Substitutions in an antibody Fv against a bacterial FHA protein

Target, a bacterial FHA protein: MVLSKVVTTIGKPGVAVASITKRHQGHVLAHVEGPDRPLLNGTPMGESPVPLKHGDRITLAGTEMQFEQG

Starting Fv: VH: QVQLVQSGAEVRKPGASVTVSCKTSGYKFLAFGVVWVRQAPGQGLEWMGVIYPFDSETYFAQKFKGRVTLTRDTSTSTVFMELSSLRSDDTAIYYCAREPTVPGFGAPPTPTIFWGQGTLVTVSS VL: DIVMTQSPLSLPVTPGEAASISCRSSQSLLHSNGYSLLDWYLQKPGQSPQLLIYLASNRATGVPHRFSGSGSGTEFTLKISRVEAEDVGVYYCMQFLDDITFGQGTKVEIK

Computed backbone of the complex, before any changes:
């Protein structure tokens, strides 16, 4: 049985979109749509999805949000 | 435009293996999992499992554990489903799809899943 | 495992009639974001499933307004206000709250 949770999308379609996937080992952020990559703690993320940890700050199209577990 | 294009029909004998490919385009391959679903003749849709192309992590429905292998090739944005130890009741149309999603953080609702065209696999003596 | 139960399983209709298909889940499909994680699909003969309604009530792009979805939690309904010949096929509900499971399908055909 698959234990992962449904993928959540954030952002605005047509402008900038990222996804957060709950995986066995935690949450993973991926860039989906938009000309600029999300900033993770102020630094543009690379091409590959990256793990998130509690307290990480995500900036998408100028909007900042904080990832919190729990 | 999101597309998932699958390889052509296959015929196999019981006990053999088959591989179905699923080439994706129109979205970031590494951002979403690819699910596999099958439909036996005259029956409904049955979920088989999922692969996450980022790191090849996989999850399977209990019925298929041990017989299904999911792999991917990031250079071609393609996923492969191999089903081994085939039986006649594995005759079905096999579909790949981009995994379903749900909006968060005030995002508007958007379509959740995109399907391939299906691949008929026939298992007969 | 979340079990999805559709009714009816076969629905012969006369063109122009309304049709109604129900789907019941063994557990609530309501997500903490306020959406019920339930989609409706139409599979026309020889084709892949096509998304009709997502998140219980939202029409997918290009889906005619004669299709509507309603319900929340455990009980969901797909309605076709006036069935047309192109609407024939098998309709499935699908939950994706925990794994993926489908209803048994409802075959809509012109009588």
């Amino acid at each position: 049985m698959v234990l992962s949770k449904v993928v959540t999308t954030i952002g605005k379609p047509g402008v900038a979109v990222a996804s957060i996937t709950k995986r066995h080992q935690g949450h993973v952020l991926a860039h989906v749509e938009g000309p600029d990559r999300p900033l993770l703690n102020g630094t543009p993320m690379g091409e590959s999805p990256v793990p998130l940890k509690h307290g990480d700050r995500i900036t998408l199209a100028g909007t900042e949000m904080q990832f919190e577990q729990g | 435009q999101v597309q998932l294009v699958q390889s052509g029909a296959e015929v196999r004998k019981p006990g053999a293996s088959v591989t179905v490919s699923c080439k994706t385009s129109g979205y970031k391959f590494l951002a979403f999992g690819v699910v596999w679903v099958r439909q036996a003749p005259g029956q409904g849709l049955e979920w088989m499992g999922v692969i996450y192309p980022f790191d090849s992590e996989t999850y399977f429905a209990q019925k298929f554990k041990g017989r299904v292998t999911l792999t991917r090739d990031t250079s071609t944005s393609t996923v492969f489903m191999e089903l081994s130890s085939l039986r006649s009741d594995d005759t079905a149309i096999y579909y790949c799809a981009r995994e379903p999603t749900v909006p968060g953080f005030g995002a508007p609702p958007t379509p959740t899943i995109f399907w391939g065209q299906g691949t008929l696999v026939t298992v007969s003596s | 495992d979340i079990v999805m139960t559709q009714s009816p399983l076969s629905l012969p209709v006369t063109p122009g009639e309304a049709a109604s298909i129900s789907c019941r889940s063994s557990q609530s499909l309501l997500h903490s974001n306020g959406y019920s994680l339930l989609d409706w699909y139409l599979q026309k003969p020889g084709q892949s499933p096509q998304l009709l309604i997502y998140l219980a009530s939202n029409r997918a792009t290009g889906v005619p307004h004669r299709f509507s979805g309603s319900g929340s939690g455990t009980e969901f309904t797909l309605k076709i206000s006036r069935v047309e010949a192109e609407d024939v096929g098998v309709y499935y509900c699908m939950q994706f709250l925990d794994d993926i499971t489908f209803g048994q399908g409802t075959k809509v055909e012109i009588k």

Binder residues are marked HC (heavy chain) or LC (light chain) and numbered sequentially along each chain, without an antibody numbering scheme. All structures and binding outcomes are computed predictions, untested by experiment.

The site lies mostly on the target's strands. The third HC binding loop pairs its backbone with target Val7 and Thr9, the first rests against target His31 and Val32, and the second meets target Thr21, Arg23 and Pro49. The LC touches target Val6. Each variant is compared with the parent sequence, meaning the best design so far.

1. With HC glycine 104 to asparagine, is predicted binding stronger or weaker? Result: Weaker. HC Gly104 makes a backbone hydrogen bond with target Thr9, and the variant cannot be placed reliably on the target. The pairing may need glycine's small size or its unusual backbone angles. The parent sequence stays.

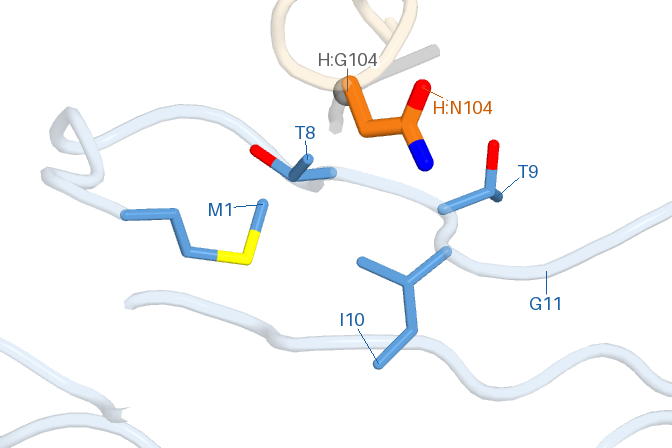
HC glycine 104 to asparagine near target Thr8, Thr9 and Ile10, with the old residue gray, the new one orange and target residues blue. Dashes in these pictures mark polar contacts in a single prediction; only those that persist from model to model count as bonds in the text.

2. What is the expected binding outcome of HC phenylalanine 54 to tyrosine? Result: Probably unchanged binding. The ring still lies against target Pro49 and adds a hydrogen bond to its backbone. That bond may only repay the cost of taking the hydroxyl out of water. The substitution is not kept.

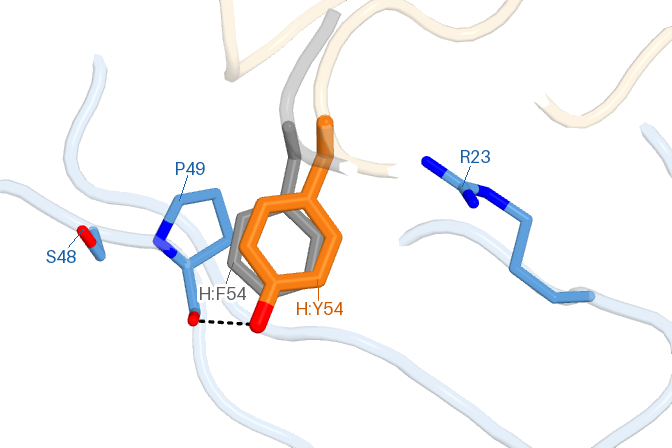
HC phenylalanine 54 to tyrosine beside target Arg23, Ser48 and Pro49.

3. Is LC aspartate 99 to glutamate bad news for predicted binding? Result: No, neither good nor bad. LC Asp99, in the third LC loop, only grazes target Val2, so a longer acid may have little to disturb, although its placement is uncertain. The parent sequence stays.

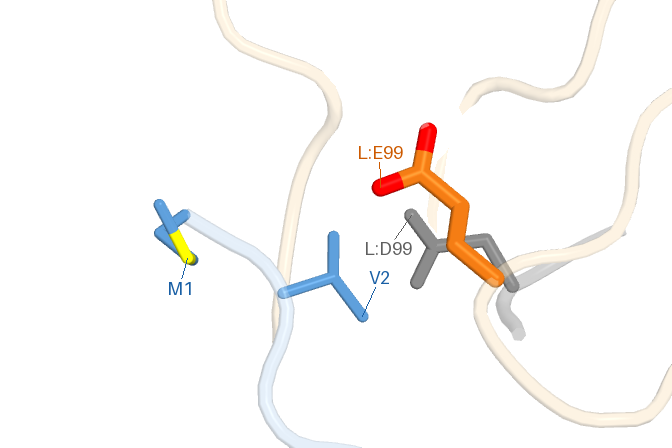
LC aspartate 99 to glutamate near target Met1 and Val2.

4. Pick the word for predicted binding after HC glycine 104 to leucine with LC aspartate 99 to tyrosine: stronger or weaker? Result: Weaker. No dependable bound arrangement emerges. Leucine may disturb the backbone pairing with target Thr9, consistent with variant 1, but the tyrosine could also contribute. Both are dropped.

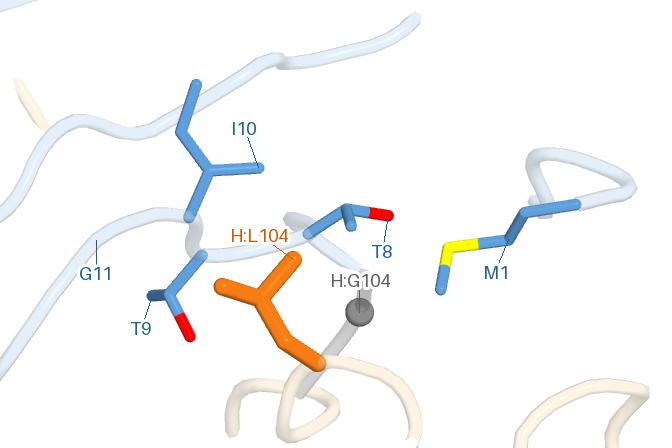
HC glycine 104 to leucine beside target Thr8, Thr9 and Ile10.

5. What is the expected outcome of LC leucine 97 to glycine? Result: Probably improved binding. The leucine has no consistent contact, whereas glycine lightly brushes target Val2 through Val6, and LC Asp99 gains a salt bridge with target Lys5. Removing bulk plausibly lets this LC loop settle closer to the start of the target chain. This variant becomes the parent sequence.

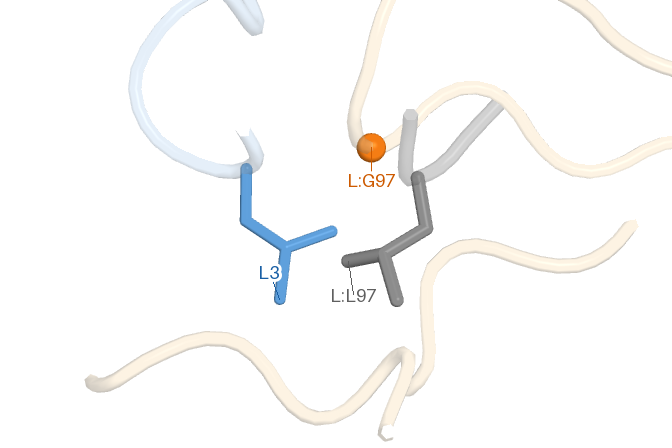
LC leucine 97 to glycine near target Leu3.

6. Is HC phenylalanine 54 to tyrosine with HC glutamate 99 to lysine bad news for predicted binding? Result: Yes, very bad news. In the parent sequence, HC Phe54 touches target Arg23, Val28 and Pro49, and HC Glu99 touches target Val7; the variant finds no reliable fit. Since the tyrosine alone is neutral in variant 2, suspicion falls on the lysine, which target Lys5 may repel. Neither is kept.

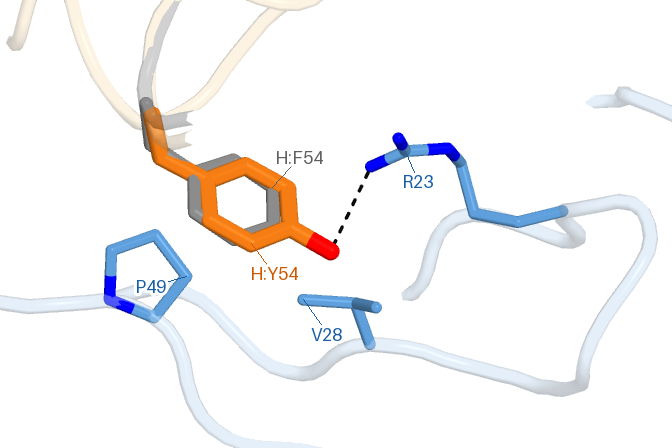
HC phenylalanine 54 to tyrosine among target Arg23, Val28 and Pro49.

7. With HC glycine 104 to serine and LC glycine 97 to leucine, is modelled binding stronger or weaker? Result: Weaker. The binder's position on the target becomes uncertain. Restoring leucine undoes variant 5 and could explain the loss alone, so it is unclear whether serine also upsets the pairing with target Thr9. Both glycines stay.

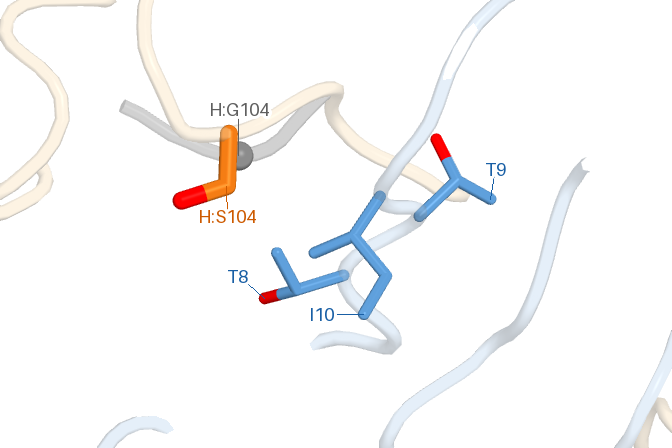
HC glycine 104 to serine beside target Thr8, Thr9 and Ile10.

8. What is the expected outcome of HC threonine 101 to glutamate? Result: Probably much diminished binding. HC Thr101 nestles against target Val7 and Thr9, and with glutamate no convincing complex is modelled. A long, charged side chain likely fits poorly so close to the paired backbones. Threonine stays.

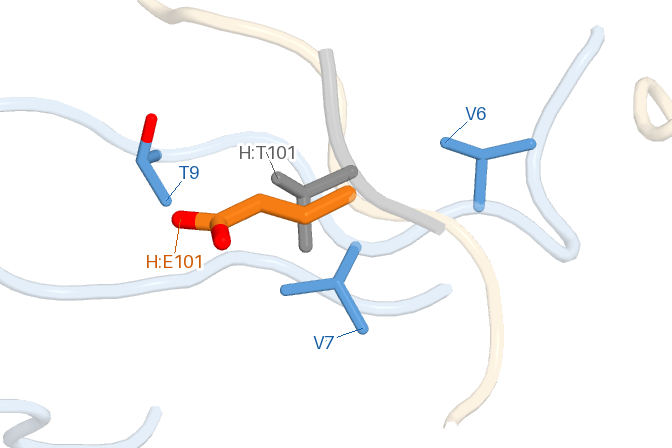
HC threonine 101 to glutamate near target Val6, Val7 and Thr9.

9. Is HC glutamate 99 to glutamine bad news for predicted binding? Result: No, it is good news. Glutamine keeps the contact with target Val7 and adds a hydrogen bond to the backbone of target Lys5, while LC Gly97 gains a backbone bond with target Ser4. A neutral amide can donate hydrogen bonds and is probably easier to bury beside valine than an acid. The substitution is carried forward.

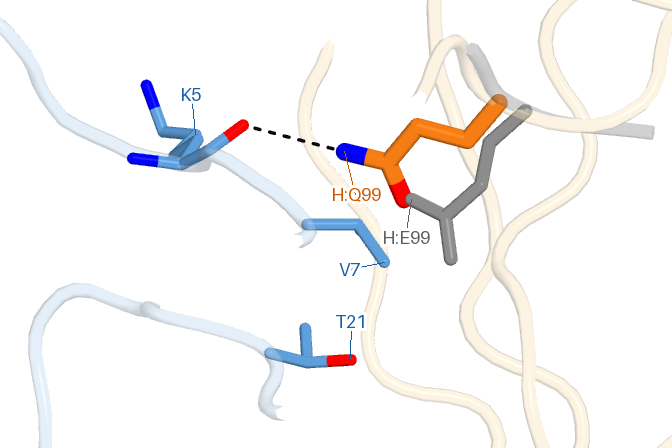
HC glutamate 99 to glutamine among target Lys5, Val7 and Thr21.

10. Pick the word for predicted binding after HC aspartate 55 to tyrosine: stronger or weaker? Result: Far weaker. HC Asp55, in the second loop, forms a salt bridge with target Arg23, and the variant has no trustworthy placement. Losing the charge pair, adding a bulky ring, or both may be responsible. Aspartate stays.

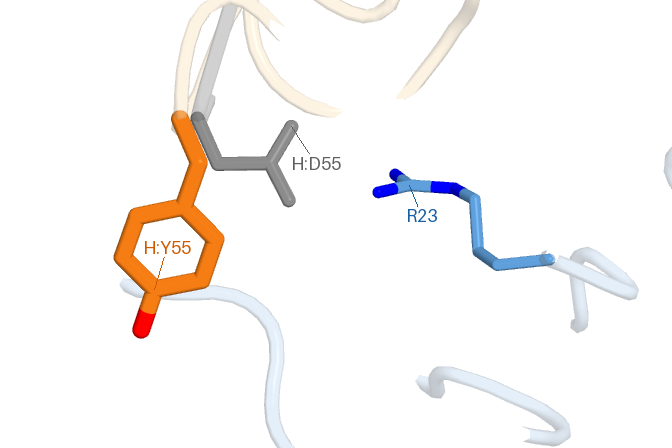
HC aspartate 55 to tyrosine beside target Arg23.

11. What is the expected outcome of HC phenylalanine 32 to methionine with HC tyrosine 52 to phenylalanine? Result: Probably much improved binding. HC Met32 keeps contact with target Val32 but leaves Val7 and Ser19, while HC Phe52 still meets target Thr21 and Arg23. Target Val32 gains a backbone bond with HC Lys28 and contact with HC Ala31, although the LC loses hydrogen bonds to target Ser4. A flexible side chain may let the first HC loop seat more closely, but neither substitution is tested alone. Both are carried forward.

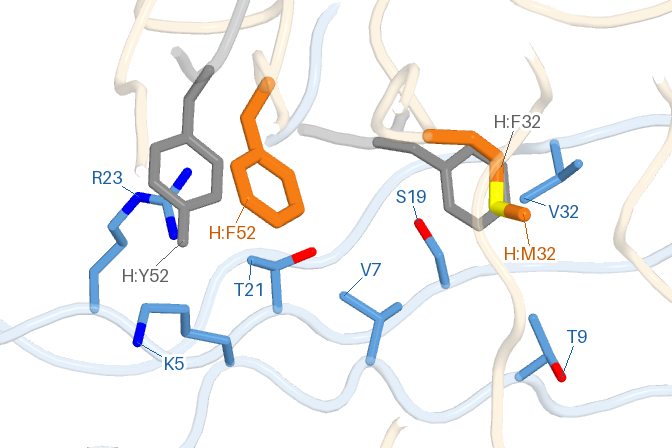
HC phenylalanine 32 to methionine and tyrosine 52 to phenylalanine, with target Val7, Ser19, Thr21, Arg23 and Val32.

12. Is LC leucine 37 to arginine bad news for predicted binding? Result: No, neither good nor bad. At this position in the first LC loop, either side chain leans on target Val6, arginine presumably through its hydrocarbon stem. The salt bridge from LC Asp99 to target Lys5 disappears without an evident net cost. The parent sequence stays.

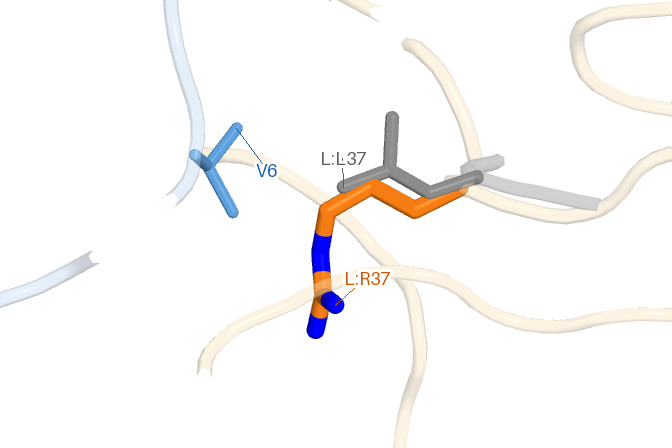
LC leucine 37 to arginine beside target Val6.

13. With HC phenylalanine 54 to arginine and HC proline 103 to threonine, is predicted binding stronger or weaker? Result: Weaker. HC Arg54 still reaches target Val28 and Pro49, but loses Thr21 and brings positive charge close to target Arg23. HC position 103 skims target Thr8 and Thr9 either way, yet HC Phe105 loses contact with target Ile10 and Met65. Repulsion and a loop loosened by losing proline are both plausible causes. Neither substitution is kept.

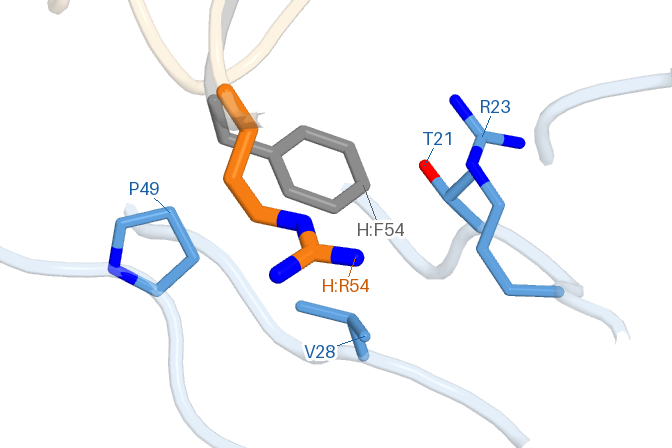
HC phenylalanine 54 to arginine among target Thr21, Arg23, Val28 and Pro49.

14. What is the expected outcome of HC methionine 32 to phenylalanine with HC glutamine 99 to glutamate? Result: Probably much diminished binding. Both restored residues touch target Val7, but target Val32 loses its backbone bond with HC Lys28 and its contact with HC Ala31. HC Thr101 also loses a hydrogen bond to target Thr9. HC Phe52 is still present, so it apparently cannot sustain the earlier gains alone. The parent sequence stays.

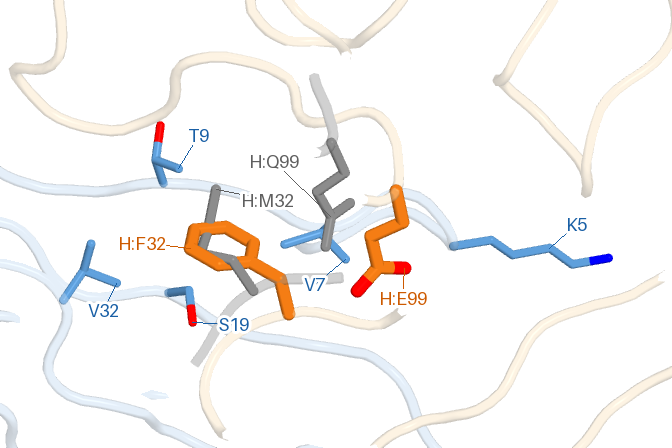
HC methionine 32 to phenylalanine and glutamine 99 to glutamate, with target Lys5, Val7, Thr9 and Val32.

15. Is HC valine 102 to phenylalanine bad news for predicted binding? Result: Yes, very bad news. The residue keeps its contacts with target Val6 and Thr8 and its backbone bonds to Val7 and Thr9. The losses lie elsewhere: HC Thr101's hydrogen bond to target Thr9, HC Ala107's contact with target Ile10, and HC Phe54's with target Val28. The larger ring may shift the binder, though its own contacts do not explain so large a drop. Valine stays.

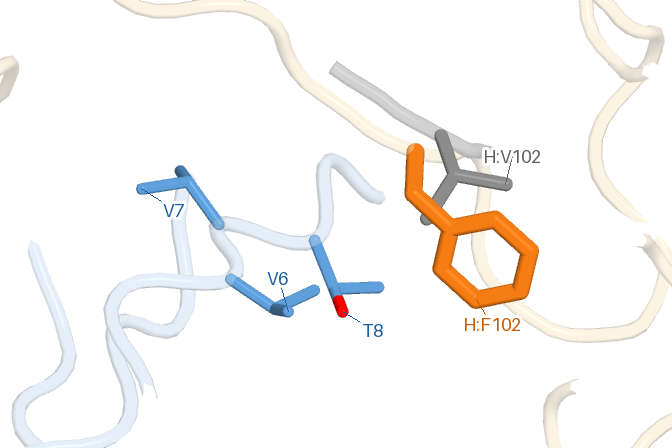
HC valine 102 to phenylalanine beside target Val6, Val7 and Thr8.

16. Pick the word for modelled binding after HC phenylalanine 52 to tryptophan with HC phenylalanine 54 to alanine: stronger or weaker? Result: Weaker. HC Trp52 retains only target Arg23 and HC Ala54 only target Pro49. The third HC loop also loses contacts along target Thr8 to Ile10, despite gains by the first loop. Enlarging one ring apparently does not make up for removing the other. Both substitutions are dropped.

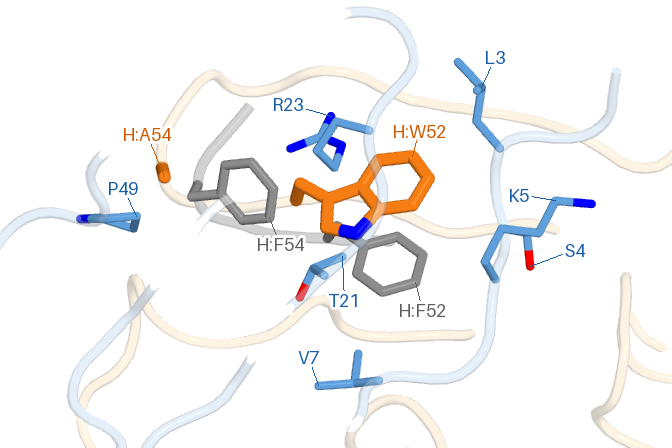
HC phenylalanine 52 to tryptophan and phenylalanine 54 to alanine, with target Thr21, Arg23 and Pro49.

17. What is the expected outcome of HC lysine 28 to asparagine with HC methionine 32 to leucine? Result: Probably improved binding. HC Asn28 trades a salt bridge with target Glu47 for hydrogen bonds to that residue's side chain and backbone and to the backbone of target His31, while staying paired with target Val32. HC Leu32 touches target Val32 as methionine does. The short amide's bonds may explain the gain, but leucine could share the credit. Both are carried forward.

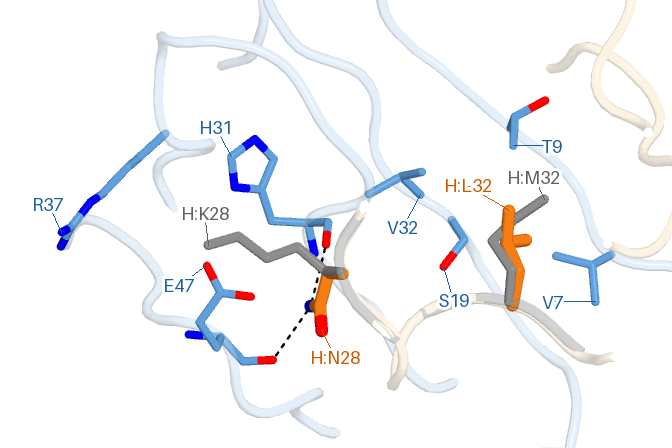
HC lysine 28 to asparagine and methionine 32 to leucine, with target His31, Val32 and Glu47.

18. Is HC aspartate 55 to asparagine with HC tyrosine 59 to phenylalanine bad news for predicted binding? Result: Yes, it is bad news. HC Asn55 makes only glancing contact with target Arg23, whose salt bridge passes to HC Glu57. HC Phe59 keeps target Lys5 and adds Leu3, while HC Arg98 loses its salt bridge with target Glu33. The missing acid is a likely cause, in line with variant 10, though it is not isolated here. Neither substitution is kept.

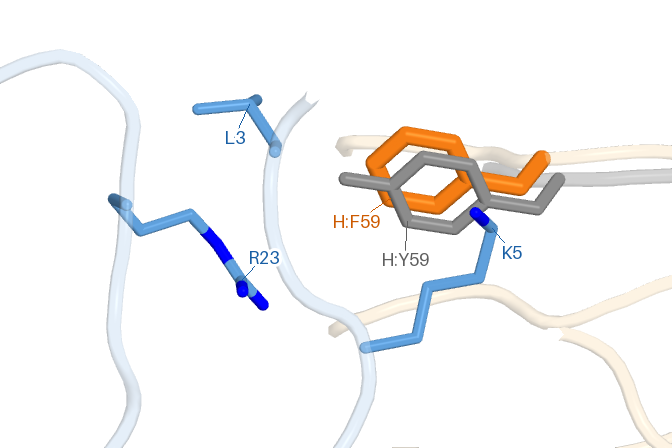
HC tyrosine 59 to phenylalanine near target Leu3, Lys5 and Arg23.

The best design overall is variant 17, which carries HC Asn28, Leu32, Phe52 and Gln99 with LC Gly97. Its interface is modelled with confidence, and its predicted binding is far better than that of the starting Fv.

Final Fv: VH: QVQLVQSGAEVRKPGASVTVSCKTSGYNFLALGVVWVRQAPGQGLEWMGVIFPFDSETYFAQKFKGRVTLTRDTSTSTVFMELSSLRSDDTAIYYCARQPTVPGFGAPPTPTIFWGQGTLVTVSS VL: DIVMTQSPLSLPVTPGEAASISCRSSQSLLHSNGYSLLDWYLQKPGQSPQLLIYLASNRATGVPHRFSGSGSGTEFTLKISRVEAEDVGVYYCMQFGDDITFGQGTKVEIK

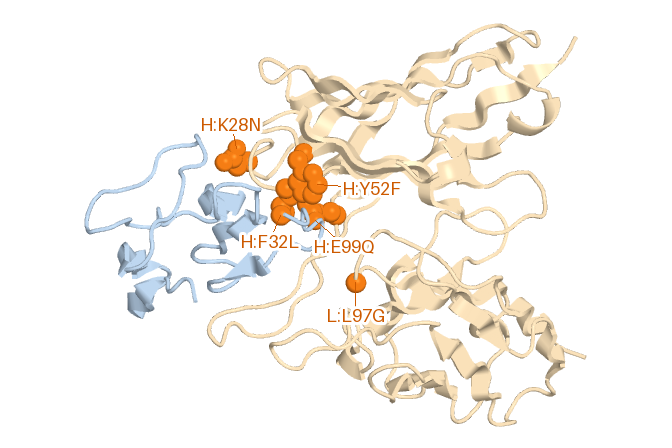
The whole final complex, with the target pale blue, the binder pale orange and side chains that differ from the start as orange spheres.

The predictions favor a binder whose third HC loop pairs with the backbone of target Val7 to Thr9 through compact residues: HC Thr101, Val102 and Gly104. Beside target Val7, they prefer neutral glutamine at HC position 99. Around target His31, Val32 and Glu47, they favor a short hydrogen-bonding amide at HC position 28 together with a nonaromatic, hydrophobic side chain at HC position 32.

At target Thr21, Arg23 and Pro49, the favored arrangement is phenyl rings at HC positions 52 and 54 with aspartate at HC position 55. On the LC, glycine at position 97 appears to help the neighboring acids reach target Lys5.

The predictions argue against glutamate at HC position 101, a large ring at HC position 102, and replacing HC Gly104 or Asp55. Positive charge at HC position 54 or 99, near target Arg23 or Lys5, also looks best avoided, though that evidence comes only from paired substitutions.